This site poses a problem of mixed chemistry. Greasy side chains that favor burial lie among charged and polar groups that give up water only reluctantly, and a binder has to accommodate both. Our target is an FHA domain-containing protein from an unclassified Acidobacteriota bacterium, possibly just one domain of it, and our binder is a nanobody. All structures and binding effects here are computed rather than measured, and may be mistaken.

Target sequence: MVPSGAEDSTVKATSFGRNLRLPAGKRVSLYVASGPEKGRTHVCKQPLVAIGRGNVDLVLEDPQVSQSHCVVEIMGERILLRDLGSTNGTYVNGRPVREVALEHMSEFRVGDHTIVLLVSPSEAPG

Starting nanobody: QVQLQESGGGLVQAGGSLRLSCAASGGTGNIEAMAWFRQAPGKAREFAAGIELDDGETDYEDSVKGRFTISRDNAKNTMYLQMNSLKPEDTAVYYCAAQQVYYSPLTGKKVENYYWGKGTQVTVSS

Predicted complex (target, then binder):
């Protein structure tokens, strides 16, 4: 097969931020389903949402949570949860993860908090 | 802890130019990449341009290629966005974002921190 362009090893990897965008027509939210801050909902206003105890987008008041613990990366319909080198880990299905895809109703644990990813339709004003 | 401050926004006629600045302060060591995102009225925040600080590689969203130029001044920890040939569609709040990555000297683990500025308004009148 003719490999031109396809063999070009100079094709750049995706740079920081390149594919980050919220999904059209949808709202992405992080719901705290259990733990000290149960009931709290964070509506994602940007496509990269850091979670932690420190200066992050979703702040969890939990001594088991690192200052910058994990991040939710939103690339349109593709949503990725990634651990940021946390001390105690980020857990899905009881196992520590470095990186995992999330879907609507996916659950993950950070410290003593269980968080549910919610993807719902955005209501158009009509 | 890094703080980002955008400046340079304002009102400009279509076809005009603006230069945005993003000054990084605080613990700015190990910033590996910076980017501009923008949020047009009624739309989600989206990537516009990015720069890798180690090699200077840049990336642009397709609708701004050839019109926008991202650059940096490492001595001042400042990133710039030169915006030429502005269109009404470029009207948005522009946000600076930064990625800081280092290895913990205590644990050897990779630590990643993400920061956002508060945004600067750009309005392009027809």
């Amino acid at each position: 097969m003719v490999p031109s362009g396809a063999e070009d090893s100079t094709v750049k990897a995706t740079s920081f931020g390149r594919n980050l965008r919220l999904p059209a027509g949808k709202r992405v939210s992080l719901y705290v389903a259990s733990g000290p801050e149960k009931g709290r909902t964070h509506v994602c206003k940007q496509p990269l949402v850091a979670i932690g105890r420190g200066n992050v987008d979703l702040v969890l008041e939990d001594p088991q949570v690192s200052q910058s613990h994990c991040v939710v990366e939103i690339m349109g319909e593709r949503i990725l949860l990634r651990d940021l080198g946390s001390t105690n880990g980020t857990y899905v299905n009881g196992r520590p993860v470095r990186e995992v895809a999330l879907e609507h109703m996916s659950e993950f644990r950070v410290g003593d908090h269980t968080i549910v990813l919610l993807v719902s339709p955005s209501e158009a004003p009509g | 802890q890094v703080q980002l401050q955008e400046s340079g926004g304002g009102l400009v006629q279509a076809g005009g130019s603006l230069r945005l600045s993003c000054a990084a302060s605080g613990g700015t060591g190990n910033i590996e990449a910076m980017a501009w995102f923008r949020q047009a009225p009624g739309k989600a925040r989206e990537f516009a341009a990015g720069i890798e600080l180690d090699d200077g590689e840049t990336d642009y969203e397709d609708s701004v290629k050839g019109r926008f130029t991202i650059s940096r001044d490492n001595a001042k920890n400042t990133m710039y966005l030169q915006m030429n040939s502005l269109k009404p569609e470029d009207t948005a709040v522009y946000y600076c974002a930064a990625q800081q990555v280092y290895y913990s000297p205590l644990t050897g683990k990779k630590v990643e921190n993400y920061y956002w500025g508060k945004g600067t308004q750009v309005t392009v009148s027809s």

Residues are numbered sequentially along each chain, with no antibody numbering scheme. The target offers Phe16 and Arg18 on one loop, Leu48, Val71 and Arg82 on strands, and Ser68 and Leu84 on further loops. Every substitution is in the binder, and each variant is built on and compared with the incumbent, the best design so far.

## Variant 1

Q: What would you expect from Met34Phe together with Ala35Tyr?

A: Expect much weaker binding. In CDR1, Met34 only grazes the target's Phe16, and Phe34 makes no lasting contact. Ala35 rests against Phe16, whereas Tyr35 meets the target's Ala13 and Gly17, hydrogen-bonding to the Ala13 backbone. The binder's Ala33 also loses Phe16. The extra bulk may displace this target loop, though neither substitution can be blamed alone.

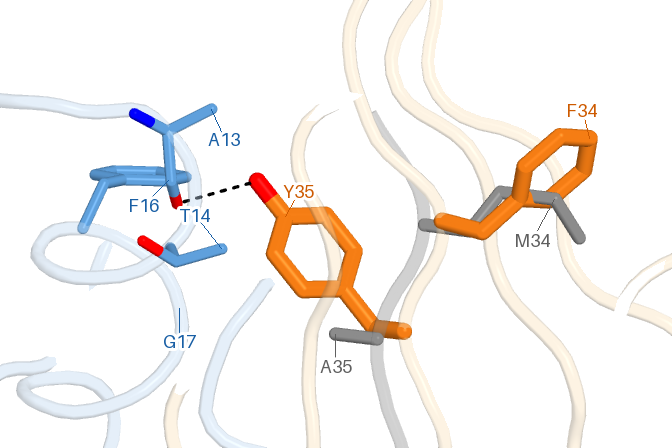
Ala35Tyr and Met34Phe near the target's Ala13, Phe16 and Gly17, with old side chains gray, new ones orange and target residues blue. These views use one predicted model apiece and draw its polar contacts as dashes; the text goes by what most predictions agree on, which may be fewer bonds.

## Variant 2

Q: Up, down or flat: binding after Asp59Asn and Ala97Asp?

A: Far down, by prediction. Asp59 in CDR2 forms a salt bridge with the target's Arg18 and a hydrogen bond to its Ser15, while Ala97 in CDR3 touches Phe16. The variant finds no reliable binding arrangement. Neutralizing the bridge and putting a carboxylate against an aromatic ring are both plausible causes.

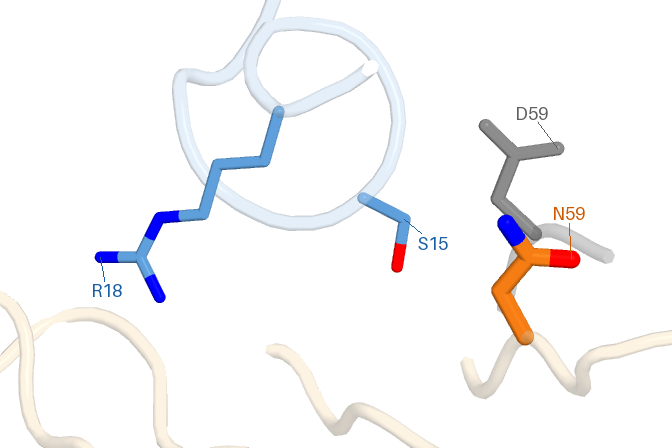
Asp59Asn with the target's Ser15 and Arg18.

## Variant 3

Q: Is Asp59Ser with Tyr114Lys an improvement or a regression?

A: A large predicted regression. Tyr114 in CDR3 nestles among the target's Phe16, Leu48, Val71 and Leu84 and hydrogen-bonds to its Arg82. Lysine brings a charge to that greasy patch, while serine cannot replace the salt bridge from Asp59 to the target's Arg18. No dependable complex emerges, and either change could be responsible.

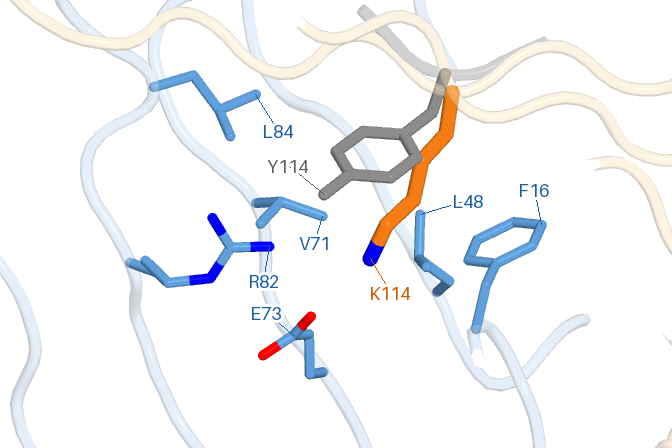
Tyr114Lys, laid onto the earlier design's pose, with the target's Phe16, Leu48, Val71, Arg82 and Leu84.

## Variant 4

Q: Answer up, down or flat: how do Ala98Ser and Tyr114Asp affect binding?

A: Sharply down in the model, with the binder's placement left uncertain. Ala98 merely brushes the target's Phe16, so the loss of the well-packed Tyr114 ring is the likelier cause, though this pair cannot establish that.

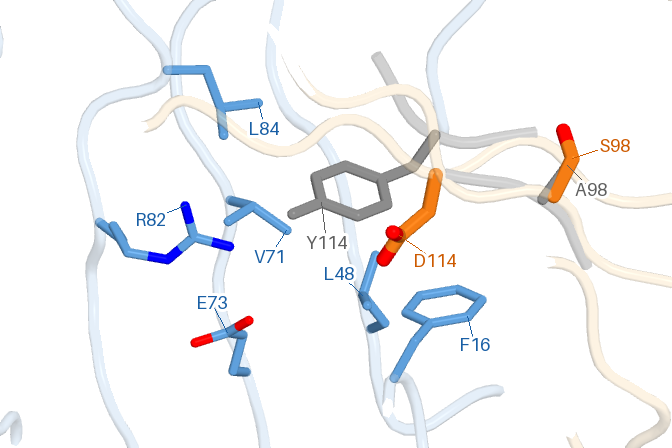
Tyr114Asp and Ala98Ser, laid onto the earlier design's pose, near the target's Phe16, Leu48, Val71 and Leu84.

## Variant 5

Q: What should we expect from Glu112Thr?

A: Weaker binding, probably. Glu112 in CDR3 forms a salt bridge with the target's Arg82 and pairs backbone to backbone with its Leu84. Thr112 loses these, although it still touches Leu84 and its backbone still bonds to the target's Ser68. Threonine is presumably a poor partner for the arginine because it is short and neutral.

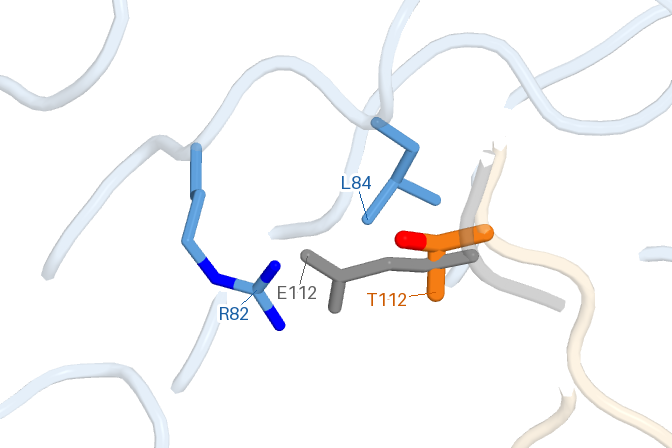
Glu112Thr with the target's Arg82 and Leu84.

## Variant 6

Q: Up, down or flat after Tyr114Asp alone?

A: Predicted binding goes far down, and no credible pose remains. So this substitution is damaging even without Ala98Ser. Aspartate might seem a match for the target's Arg82, but it probably cannot fill the space among Phe16, Leu48, Val71 and Leu84, and its charge is costly to bury.

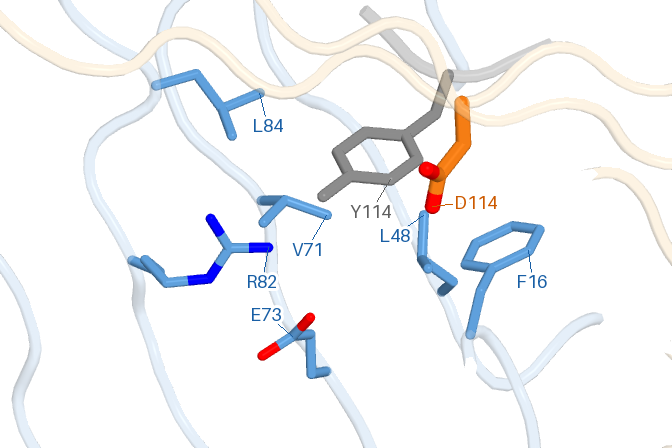
Tyr114Asp, laid onto the earlier design's pose, with the target's Phe16, Leu48, Val71, Arg82 and Leu84.

## Variant 7

Q: Does Tyr114Arg improve on the incumbent or regress?

A: It regresses badly in the prediction, again without a trustworthy pose. Arginine is large and has a flat end, but it puts positive charge where tyrosine lies against the target's hydrophobic residues and bonds to Arg82. With charges of either sign faring poorly, this pocket appears to prefer a neutral ring.

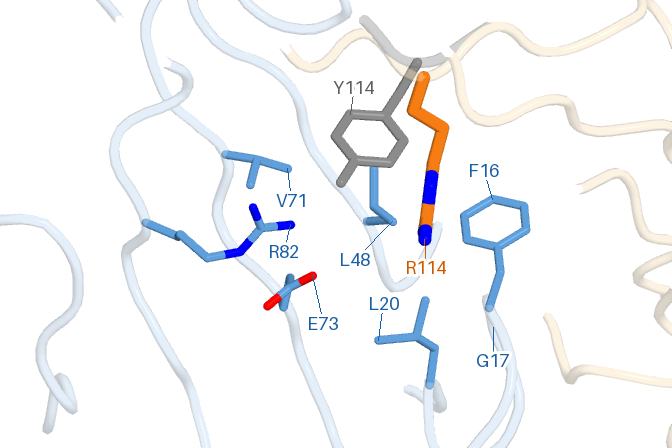
Tyr114Arg, laid onto the earlier design's pose, with the target's Phe16, Leu48, Val71, Glu73 and Arg82.

## Variant 8

Q: Up, down or flat: what does Glu57Thr do to binding?

A: Up, by prediction, and this variant becomes the incumbent. Neither glutamate nor threonine at this CDR2 position keeps a steady hold on the target, so the contacts do not explain the gain. Threonine suits extended backbones and might steady the binder, but that is conjecture.

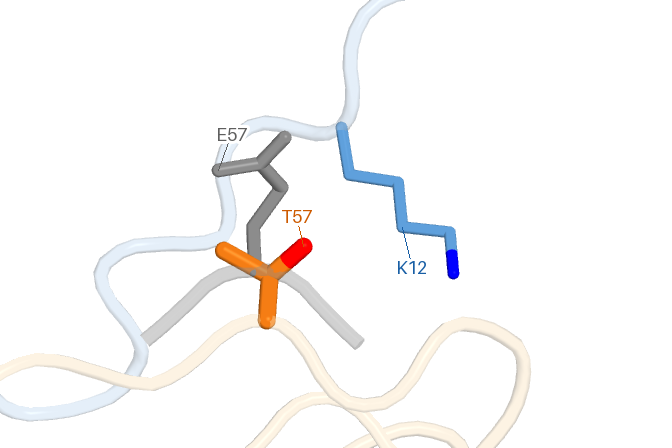
Glu57Thr with the target's Lys12.

## Variant 9

Q: What would you expect if we apply Asn113Thr?

A: Expect considerably weaker binding. Asn113 in CDR3 hydrogen-bonds to the target's Ser68, whereas Thr113 only leans against it. Threonine can form hydrogen bonds too, but its shorter, branched side chain probably lacks the reach or angle of the amide.

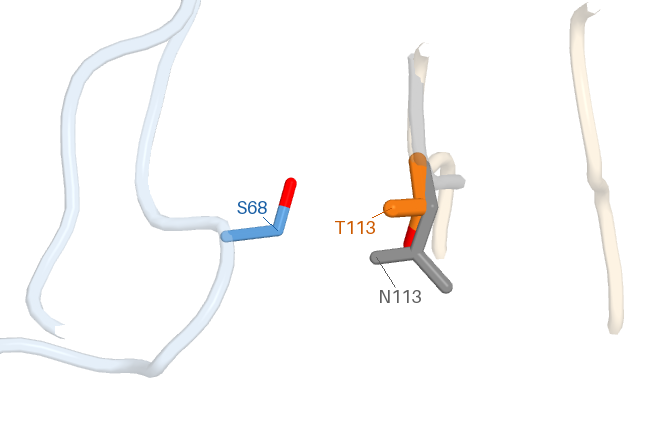
Asn113Thr with the target's Ser68.

## Variant 10

Q: Binding after Ala33Val: up, down or flat?

A: Steeply down, as modelled. Ala33 in CDR1 sits against the target's Phe16, and with valine the binder has no well-defined placement. A greasier residue helps only where there is room, and the added methyl groups probably crowd the ring.

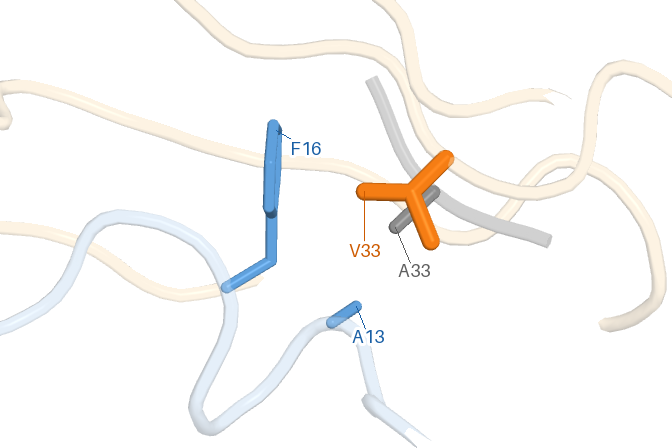
Ala33Val with the target's Ala13 and Phe16.

## Variant 11

Q: Is Ala35Val plus Asn113Tyr an improvement or a regression?

A: A severe computed regression, with no convincing complex. Valine enlarges a residue touching the target's Phe16, while tyrosine replaces the compact amide that bonds to its Ser68. Either could disrupt the fit.

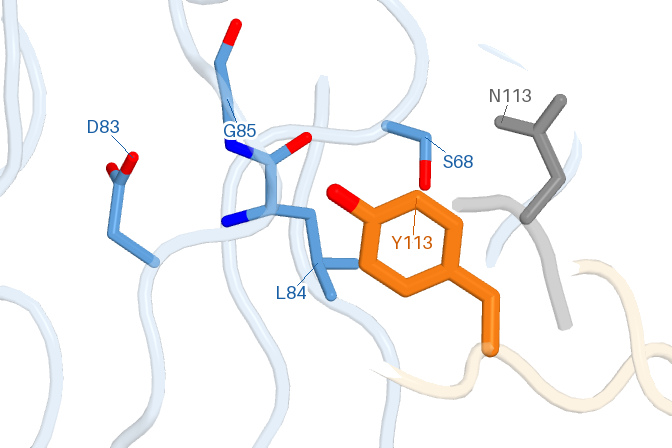
Asn113Tyr, laid onto the earlier design's pose, with the target's Ser68, Asp83, Leu84 and Gly85.

## Variant 12

Q: Answer up, down or flat: how does Ala35Val fare alone?

A: Far down in predicted binding, and the pose is again unresolved. Valine here is therefore harmful without Asn113Tyr. Like Ala33, Ala35 seems to suit the target's Phe16 by touching the ring while leaving it space.

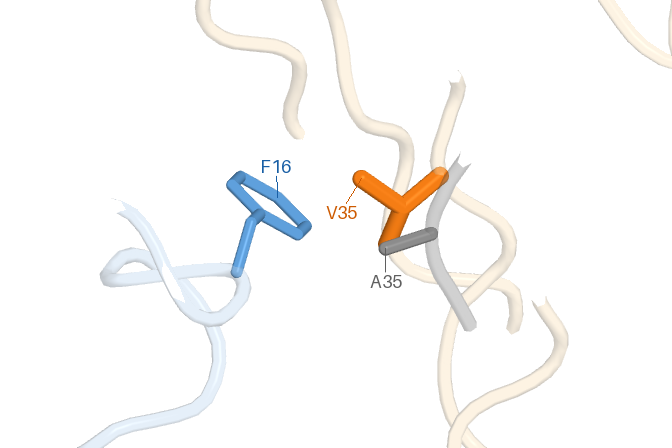
Ala35Val with the target's Phe16.

## Variant 13

Q: What do you expect from Glu112Thr now that the incumbent carries Thr57?

A: Much weaker binding is likely. Thr112 keeps the backbone bond to the target's Ser68 but loses the Arg82 salt bridge and the Leu84 packing. Its neighbors suffer too: Asn113 lets go of Ser68, and Tyr114 no longer bonds to Arg82. The glutamate may help hold this whole stretch of CDR3 in position.

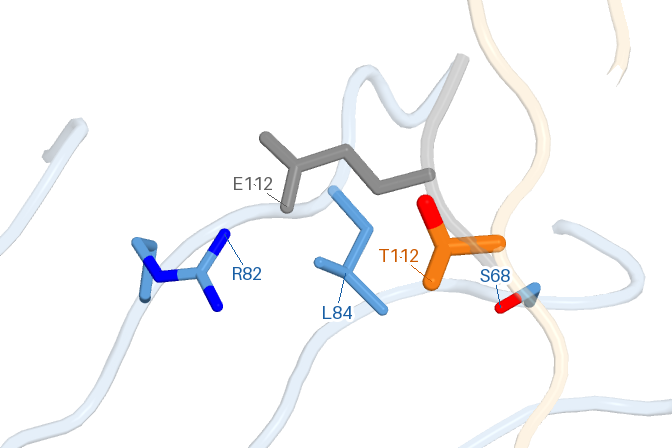
Glu112Thr with the target's Ser68, Arg82 and Leu84.

## Variant 14

Q: Up, down or flat: binding after Glu52Asp?

A: Up, according to the model, so the new incumbent carries Asp52 and Thr57. In the previous incumbent, Glu52 of CDR2 only skims the target's Thr14, Ser15 and Phe16. The shorter aspartate keeps the charge but has no persistent contact. It may leave the target loop more room, though the contacts offer no clear explanation.

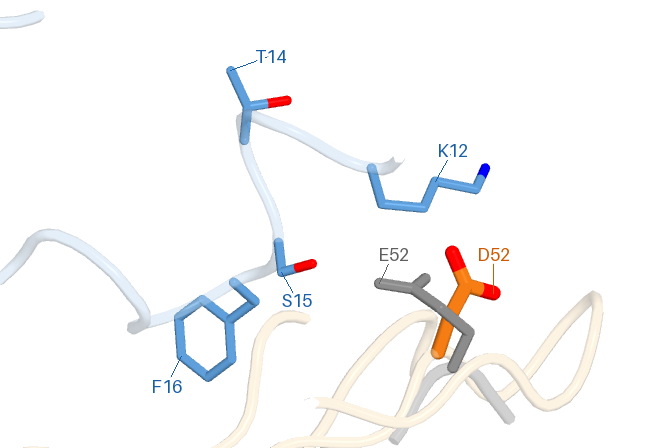
Glu52Asp with the target's Lys12, Thr14, Ser15 and Phe16.

## Variant 15

Q: Improvement or regression: Ala35Arg?

A: A large regression is predicted. Arg35 retains alanine's contact with the target's Phe16 and adds a hydrogen bond to its backbone. However, the binder's Phe37 loses the target's Gly17, and its Lys65 comes near the like-charged Arg18. As with valine and tyrosine here, extra bulk probably disturbs the fit, and a new hydrogen bond does not compensate.

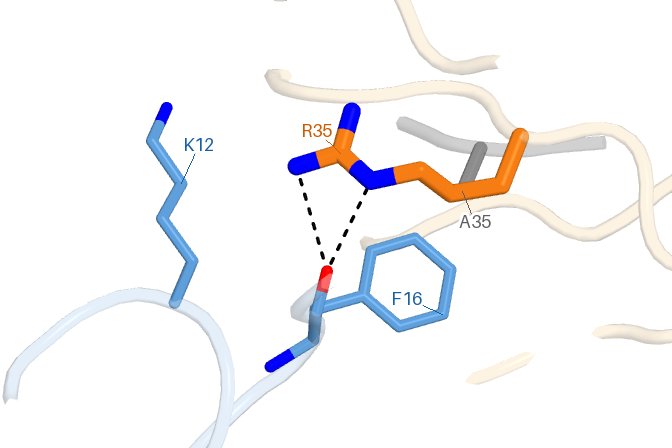
Ala35Arg with the target's Lys12 and Phe16.

## Variant 16

Q: Up, down or flat: how do Gln99His and Val111Lys affect binding?

A: Up in the prediction, and both are kept. In CDR3, Gln99 touches the target's Phe16; His99 does too, and also packs against and hydrogen-bonds to Ser15. A polar ring plausibly suits these aromatic and hydroxyl neighbors. Lys111, like the valine before it, only grazes the target around Leu84. Nearby, the binder's Lys109 gains contact with the target's Gly85 and Ser86, and Glu112 regains its backbone pairing with Leu84, while the binder's N-terminus releases Asn55. Neither substitution can be credited alone.

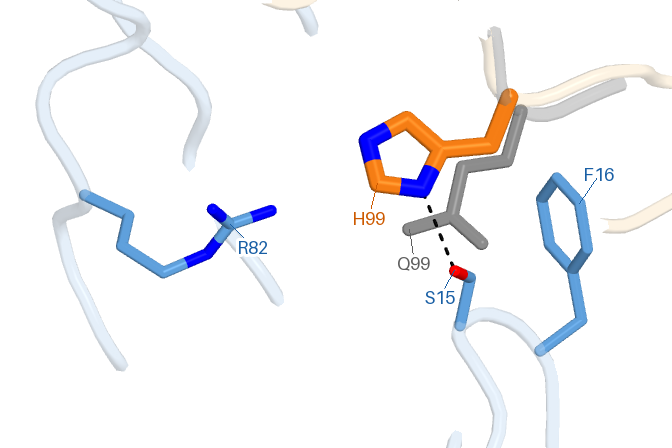
Gln99His with the target's Ser15, Phe16 and Arg82.

## What the target asks for

The best design carries Glu52Asp, Glu57Thr, Gln99His and Val111Lys. Its predicted binding is far better than the starting nanobody's, and its interface is modelled with confidence.

Final nanobody: QVQLQESGGGLVQAGGSLRLSCAASGGTGNIEAMAWFRQAPGKAREFAAGIDLDDGTTDYEDSVKGRFTISRDNAKNTMYLQMNSLKPEDTAVYYCAAHQVYYSPLTGKKKENYYWGKGTQVTVSS

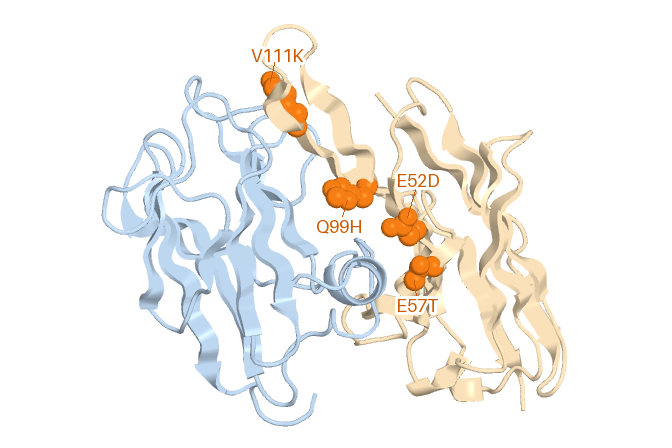
The final complex, with the target pale blue, the binder pale orange and side chains that differ from the start as orange spheres.

The predictions favor a close-fitting pocket for the target's Phe16, lined by the binder's small Ala33, Ala35 and Ala97 and the rings of Phe37, Phe47, His99 and Tyr114. At binder position 114 they favor tyrosine, which covers the hydrophobic patch and bonds to the target's Arg82.

Around this core, they favor acids facing the target's arginines: Glu112 for Arg82 and, less certainly because it is never changed alone, Asp59 for Arg18. Asparagine is preferred to threonine at binder position 113, although its bond to Ser68 is not evident in the final model. Asp52 and Thr57 are favored for unclear reasons, and His99 and Lys111 as a pair.

On these predictions, avoid enlarging the binder's Ala33 or Ala35, putting a charge in place of Tyr114, or trading away the salt bridge made by Glu112.